Designing a minibinder against alpha-ribazole phosphatase

The target is alpha-ribazole phosphatase from Cytophagales.

Target sequence: MKEIWLVRHTTPKIAKGIAYGQADLDVIDAYPSERNRIKGFLQGQYNAQTPVYTSPLKRCHLLATDLAATLGNELKVDDRLMEMNFGVWEQTAWNDIPQETLAPWMNDFVNYRVPEGECFLDVHTRVVSFWDDLLQTNAEKVIVSTHSGVIRTLLCHVLDIPLKNAFRLDLHYGTISKLTHHKDLSKVVYFNH

Starting binder sequence: QNLEELRENFINFLLPVMDYLFEGDDDGDDEEVMKTLKYIFKIYEQMYKEEKKKEKKKKKKKK

Nothing here was measured: every structure and every effect on binding is a model's prediction.

Mutant 1. Three binder residues change: glutamate 23 to serine, isoleucine 40 to proline and isoleucine 43 to methionine. In simulations of the complex, this mutant binds far less favorably than the starting design. Originally, Glu23, in a loop, forms a salt bridge with target Arg8, while Ile40 and Ile43, in the second helix, rest against target Met106. The mutant cannot be placed reliably on the target. Proline may disrupt the helix, though the other mutations could share the blame.

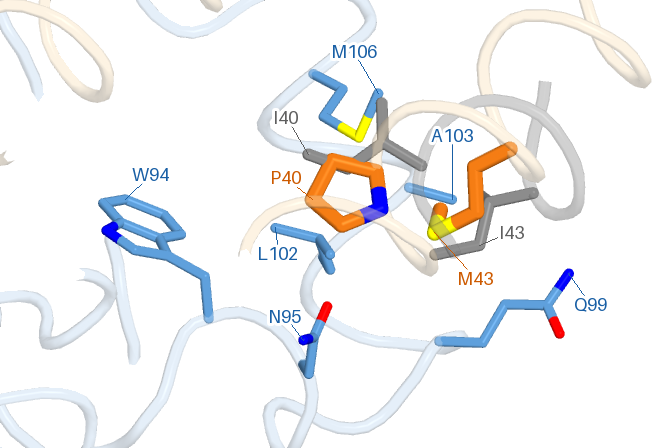
Isoleucine 43 to methionine and isoleucine 40 to proline, with old side chains in gray, new ones in orange and target residues, including Leu102 and Met106, in blue. The close-ups each come from a single predicted structure, whose polar contacts are dashed; the discussion ignores those that don't recur across predictions.

Mutant 2. Together, leucine 21 to isoleucine, glutamate 23 to asparagine and isoleucine 43 to leucine compromise predicted affinity. Leu43 keeps the contacts of isoleucine, and Ile21, in the first helix, gains packing against target Trp94. Asn23 still meets target Tyr173 but, being uncharged, loses the salt bridge to target Arg8, a plausible cost. Binder Asp25 also loses its backbone hydrogen bond to target Ile14.

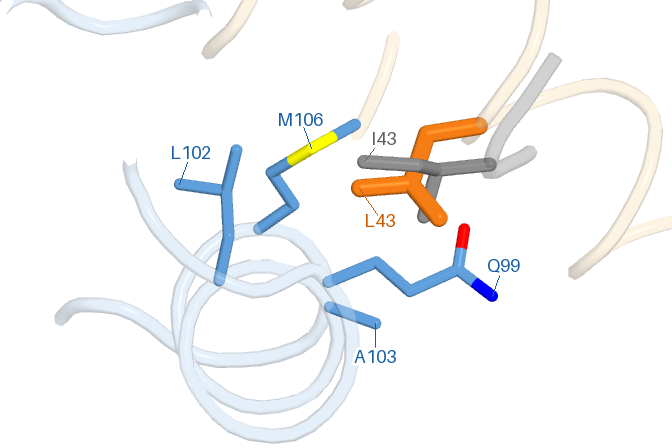
Isoleucine 43 to leucine, with target Gln99, Leu102, Ala103 and Met106.

Mutant 3. A computed look at leucine 15 to aspartate, tyrosine 20 to glutamate and glutamate 32 to leucine suggests that they hurt binding badly. In the starting binder, Leu15 lies against target Phe167 and Tyr20 against target Phe86 and Trp94, while Glu32 only grazes the target. No dependable binding arrangement emerges for the mutant. Replacing two neighbors of aromatic rings with acids at once may remove too much nonpolar contact.

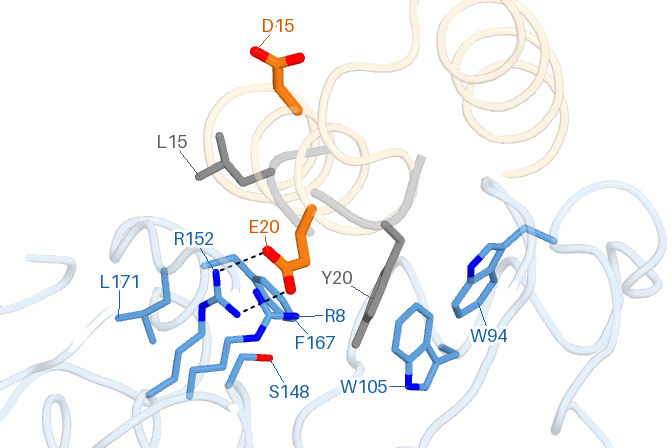
Tyrosine 20 to glutamate and leucine 15 to aspartate, with target Arg8, Trp94, Arg152 and Phe167.

Mutant 4. There is reason to expect that glutamate 23 to glutamine, with tyrosine 44 to leucine, makes binding weaker. Glutamine has nearly the shape of glutamate and stays against target Tyr173, but again the salt bridge and Asp25's backbone hydrogen bond disappear. New contacts, from Leu44 to target Met106 and binder Asp19 to target Arg8, evidently do not compensate. The charge at position 23 seems useful, although it never changes alone. The starting sequence remains the best design so far.

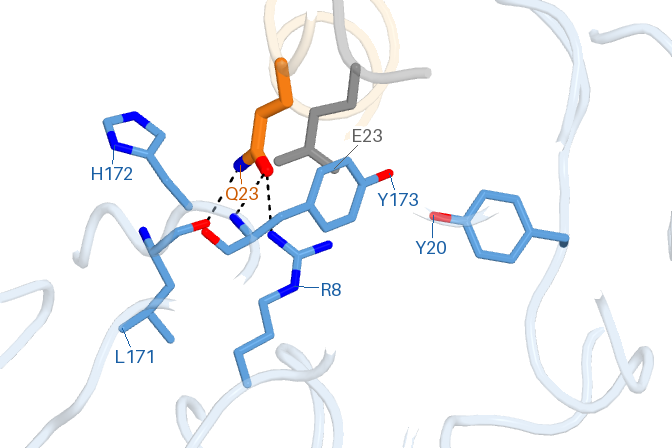
Glutamate 23 to glutamine, with target Arg8, His172 and Tyr173.

Mutant 5. Proline 16 to tyrosine, tyrosine 20 to aspartate and methionine 34 to glutamate are predicted to favor complex formation. Pro16, in the first helix, packed only against target Phe167; Tyr16 also reaches target Phe86, Trp105 and Phe109. Asp20 gives up the old tyrosine's packing, and position 34 has no lasting contact either way. Fitting a ring into this aromatic cluster, while freeing the helix of a proline, is the likeliest benefit. All three mutations are kept, making this the best design so far.

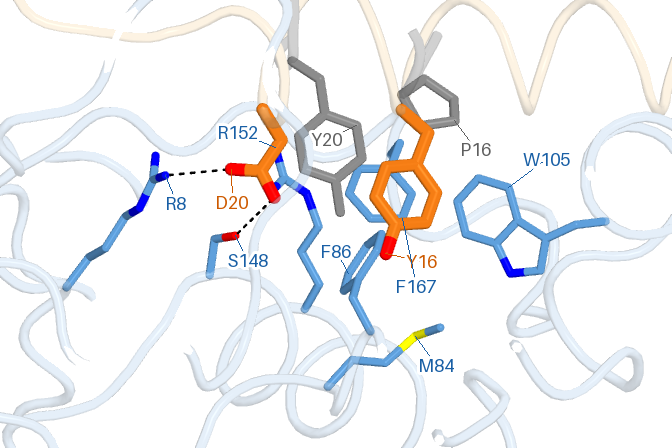
Tyrosine 20 to aspartate and proline 16 to tyrosine, with target Arg8, Phe86, Trp105 and Phe167.

Mutant 6. According to the prediction, the mutant with phenylalanine 13 to methionine and glutamate 32 to glutamine binds much like the best design so far. Met13 covers target Trp105 and Met106 as phenylalanine did, suggesting that a flexible hydrophobic chain can stand in for the ring. Gln32 preserves the hydrogen bond to target Asn95, which needs no charge. Neither mutation is carried forward here.

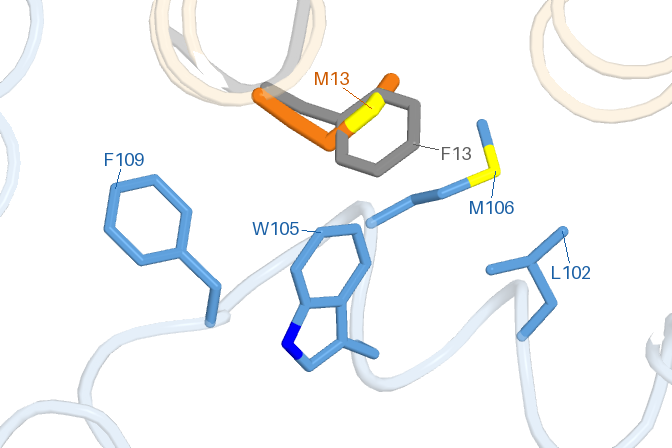
Phenylalanine 13 to methionine, with target Leu102, Trp105, Met106 and Phe109.

Mutant 7. In simulations, glutamine 1 to leucine, phenylalanine 10 to tyrosine and aspartate 19 to alanine give less favorable binding than the best design so far. Leu1 cannot make glutamine's hydrogen bond to target Asn107, and Tyr10 loses most of the contact with target Met106. Ala19 removes a charge close to the similarly charged target Asp170 and packs against target Phe167. That looks helpful, but the losses apparently outweigh it.

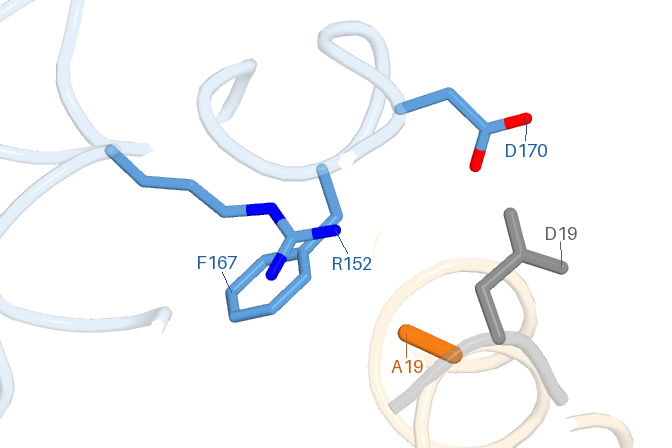
Aspartate 19 to alanine, with target Arg152, Phe167 and Asp170.

Mutant 8. Phenylalanine 13 to isoleucine and leucine 21 to isoleucine leave predicted affinity about the same. Ile13 retains target Trp105 and Met106 and adds Phe109, while the backbone of Ile21 hydrogen-bonds to target Lys16. Elsewhere, binder Asn9 loosens its hold on target Asn107, and binder Phe10 on target Met106. Gains and losses seem to balance, and the mutant is set aside.

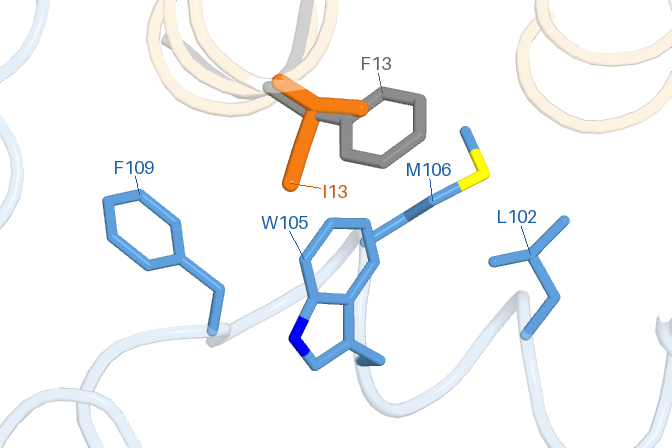
Phenylalanine 13 to isoleucine, with target Leu102, Trp105, Met106 and Phe109.

Mutant 9. On a computed assessment, glutamate 32 to glutamine with isoleucine 40 to phenylalanine seems to help binding. Ile40 only brushed target Met106, whereas the larger Phe40 spans target Trp94, Leu102 and Met106. Gln32 loses the hydrogen bond to target Asn95 this time, so fuller packing of the hydrophobic patch is the more plausible explanation, though neither mutation is tested alone. Both join the best design so far.

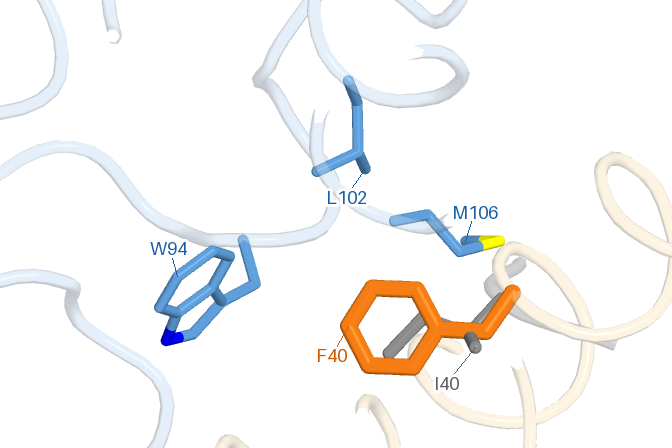
Isoleucine 40 to phenylalanine, with target Trp94, Leu102 and Met106.

Mutant 10. We expect glutamate 8 to aspartate and glycine 24 to valine to make binding neither stronger nor weaker. Glu8, in the first helix, was only marginally in touch with target Lys164, so shortening it sacrifices little. Val24 gives the loop a contact with target Ile14, but binder Phe13 loses target Leu102. An added contact need not bring a net gain, and the mutations are not kept.

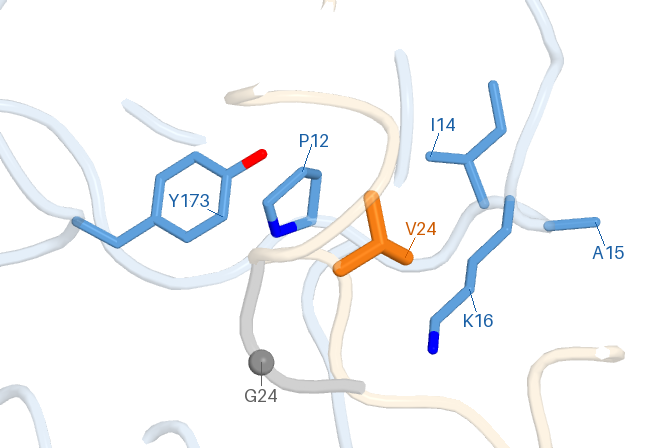
Glycine 24 to valine, with the old binder laid onto the new pose, beside target Ile14, Lys16 and Tyr173.

Mutant 11. Glutamine 46 to glutamate and glutamate 51 to alanine likely leave complex formation unaffected, according to the model. Both sit in the second helix. Glutamate can accept a hydrogen bond just as glutamine can, and the link from position 46 to target Gln99 survives. Position 51 has no persistent target contact before or after. The best design so far is unchanged.

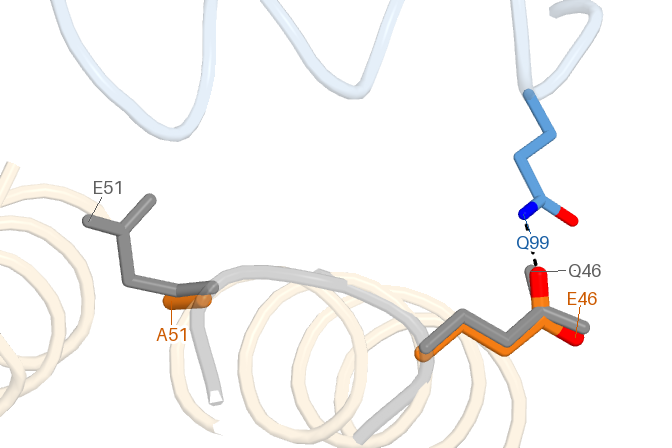
Glutamine 46 to glutamate and glutamate 51 to alanine, with target Gln99.

Mutant 12. The mutant with lysine 35 to arginine and phenylalanine 40 to methionine is predicted to bind worse than the best design so far. Arg35 keeps the positive charge but little of lysine's packing against target Asn95. Met40 reaches target Trp94 and Met106 but misses Leu102. Being hydrophobic may not suffice here: a slender chain probably fills the space less well than phenylalanine.

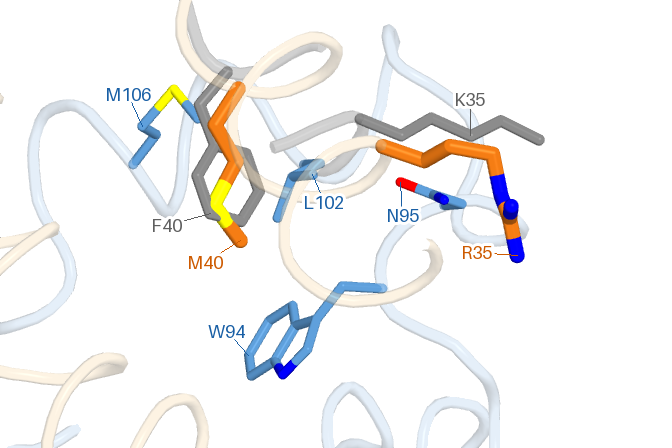
Phenylalanine 40 to methionine and lysine 35 to arginine, with target Trp94, Asn95, Leu102 and Met106.

Mutant 13. With leucine 15 to alanine, tyrosine 16 to lysine and glycine 24 to leucine, the simulated complex is less favorable than that of the best design so far. Ala15 keeps target Phe167 but loses Arg168. Lys16 lies along target Trp105, Phe109 and Phe167, yet misses Phe86 and brings a charge into nonpolar surroundings. Leu24, like glycine, hardly engages the target. Reduced packing along the first helix probably explains the decline.

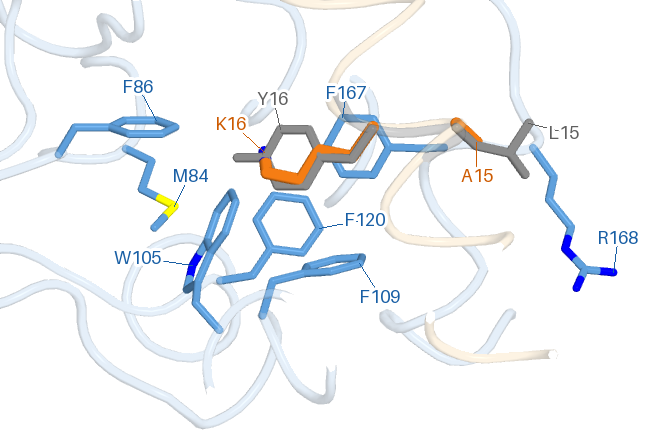
Tyrosine 16 to lysine and leucine 15 to alanine, with target Phe86, Trp105, Phe109, Phe167 and Arg168.

Mutant 14. Glycine 24 to valine, glutamine 46 to glutamate and lysine 54 to glutamate spare predicted affinity without improving it. Val24 now leans on target Lys16 rather than Ile14, suggesting that it has no fixed niche. Glu46 again holds target Gln99, and the charge reversal at position 54 involves no stable target contact. None of these mutations is retained.

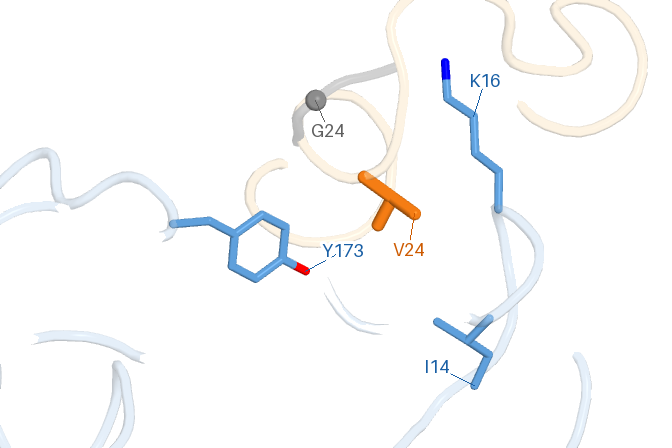
Glycine 24 to valine, with the old binder laid onto the new pose, beside target Ile14, Lys16 and Tyr173.

Mutant 15. In the model, phenylalanine 13 to leucine, tyrosine 16 to leucine and phenylalanine 22 to tyrosine seem to hurt binding. Leu13 loses target Leu102, Leu16 loses target Phe86, and position 22 stays peripheral. Position 13 tolerated other hydrophobic residues earlier, so suspicion falls more on position 16. Leucine, like lysine, fails to span the whole aromatic cluster.

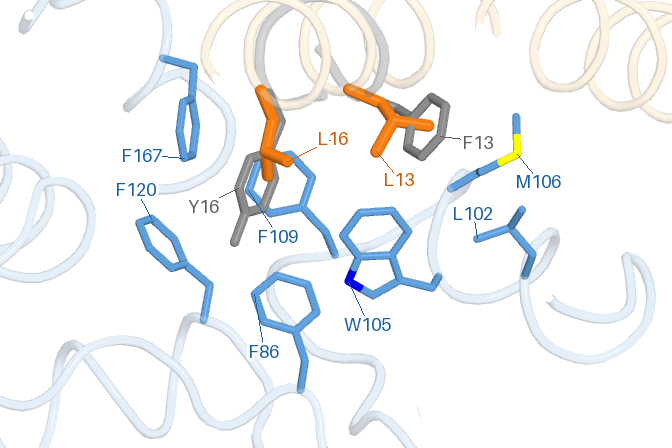
Tyrosine 16 to leucine and phenylalanine 13 to leucine, with target Phe86, Leu102, Trp105 and Phe167.

Mutant 16. Leucine 6 to phenylalanine, tyrosine 16 to leucine and tyrosine 39 to phenylalanine are expected to weaken binding. Phe6 gains packing on target Asn107, but Leu16 again misses target Phe86. In the second helix, Phe39 packs against target Trp94, Asn95 and Leu102 but lacks the hydroxyl that hydrogen-bonded to the backbone of target Ile97 and Gln99. Either loss could account for the result.

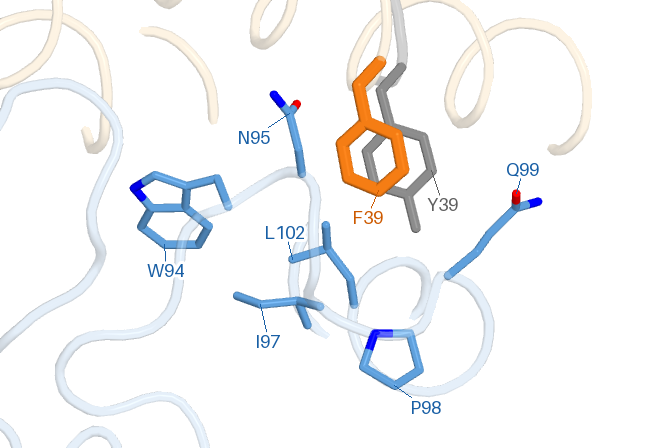
Tyrosine 39 to phenylalanine, with target Trp94, Asn95, Ile97, Gln99 and Leu102.

Mutant 17. Aspartate 20 to arginine, phenylalanine 40 to tyrosine and isoleucine 43 to leucine are predicted to strongly disfavor complex formation. Asp20 made little contact; Arg20 packs against target Trp94 but puts a positive charge near target Arg8. Tyr40 trades packing on target Trp94 for a hydrogen bond to its backbone, while binder Tyr39 loses its bond to target Ile97. Leu43 preserves its contacts. Repulsion and disturbed packing are both plausible causes.

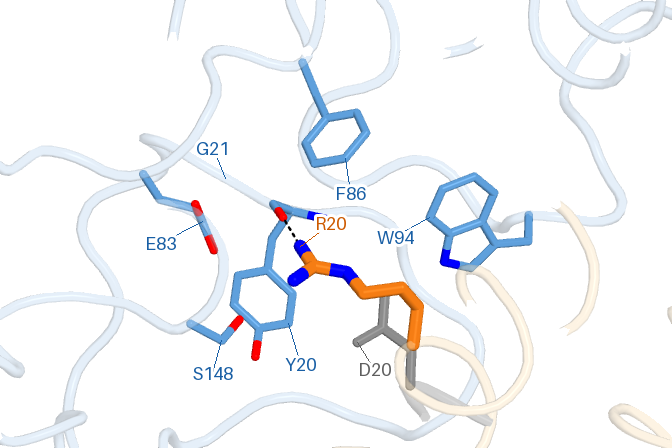
Aspartate 20 to arginine, with target Tyr20, Glu83, Phe86 and Trp94.

Mutant 18. According to the prediction, glutamate 8 to aspartate, leucine 15 to valine and tyrosine 39 to glutamate give far worse binding than the best design so far. Asp8 appeared harmless earlier. Val15, like alanine, loses target Arg168. Glu39 forfeits both the ring's packing on target Asn95 and the bonds to the target backbone, as a carboxylate has no hydrogen to donate. This is probably the larger loss.

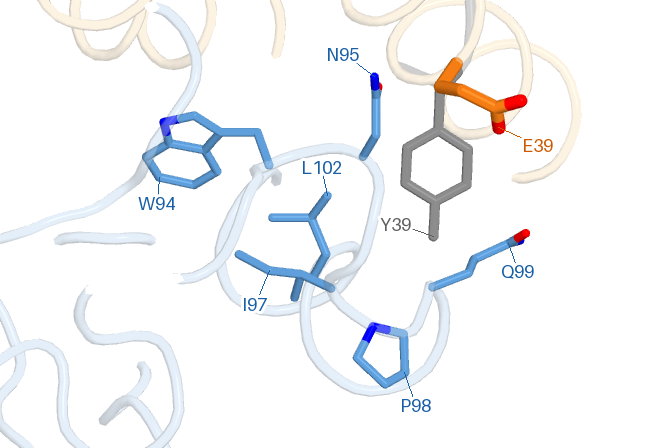
Tyrosine 39 to glutamate, with target Trp94, Asn95, Ile97 and Gln99.

The best design overall is mutant 9, predicted to bind far better than the start, with a confidently modelled interface. It carries proline 16 to tyrosine, tyrosine 20 to aspartate, glutamate 32 to glutamine, methionine 34 to glutamate and isoleucine 40 to phenylalanine.

Final binder sequence: QNLEELRENFINFLLYVMDDLFEGDDDGDDEQVEKTLKYFFKIYEQMYKEEKKKEKKKKKKKK

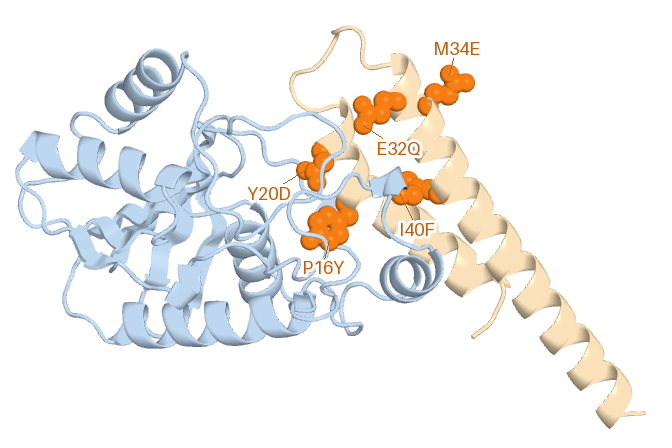
The final complex, with the target in pale blue, the binder in pale orange and side chains that differ from the start as orange spheres.

What does this target want? Mutations always came in groups, so assignments to single positions are inferences. Above all, the predictions favor well-fitted rings on both binder helices: tyrosine at 16, among target Phe86, Trp105, Phe109 and Phe167, and phenylalanine at 40, across target Trp94, Leu102 and Met106. Hydrophobic side chains at binder positions 10, 13, 15, 43 and 47 complete the packing, with some freedom at 13 and a preference for leucine at 15.

Around this core, the predictions favor keeping binder Tyr39 for its ring and hydroxyl, Asn9 and Asn12 for hydrogen bonds to target Asn107, Asn165 and Arg168, and Asp19 for a salt bridge to target Arg152. Binder position 46 accepts glutamine or glutamate. Glu23 also seems worth keeping, although its early salt bridge is not among the final contacts. The predictions argue against proline within the binding helices, charged or undersized replacements in the hydrophobic core, and a positive charge at binder position 20, near target Arg8.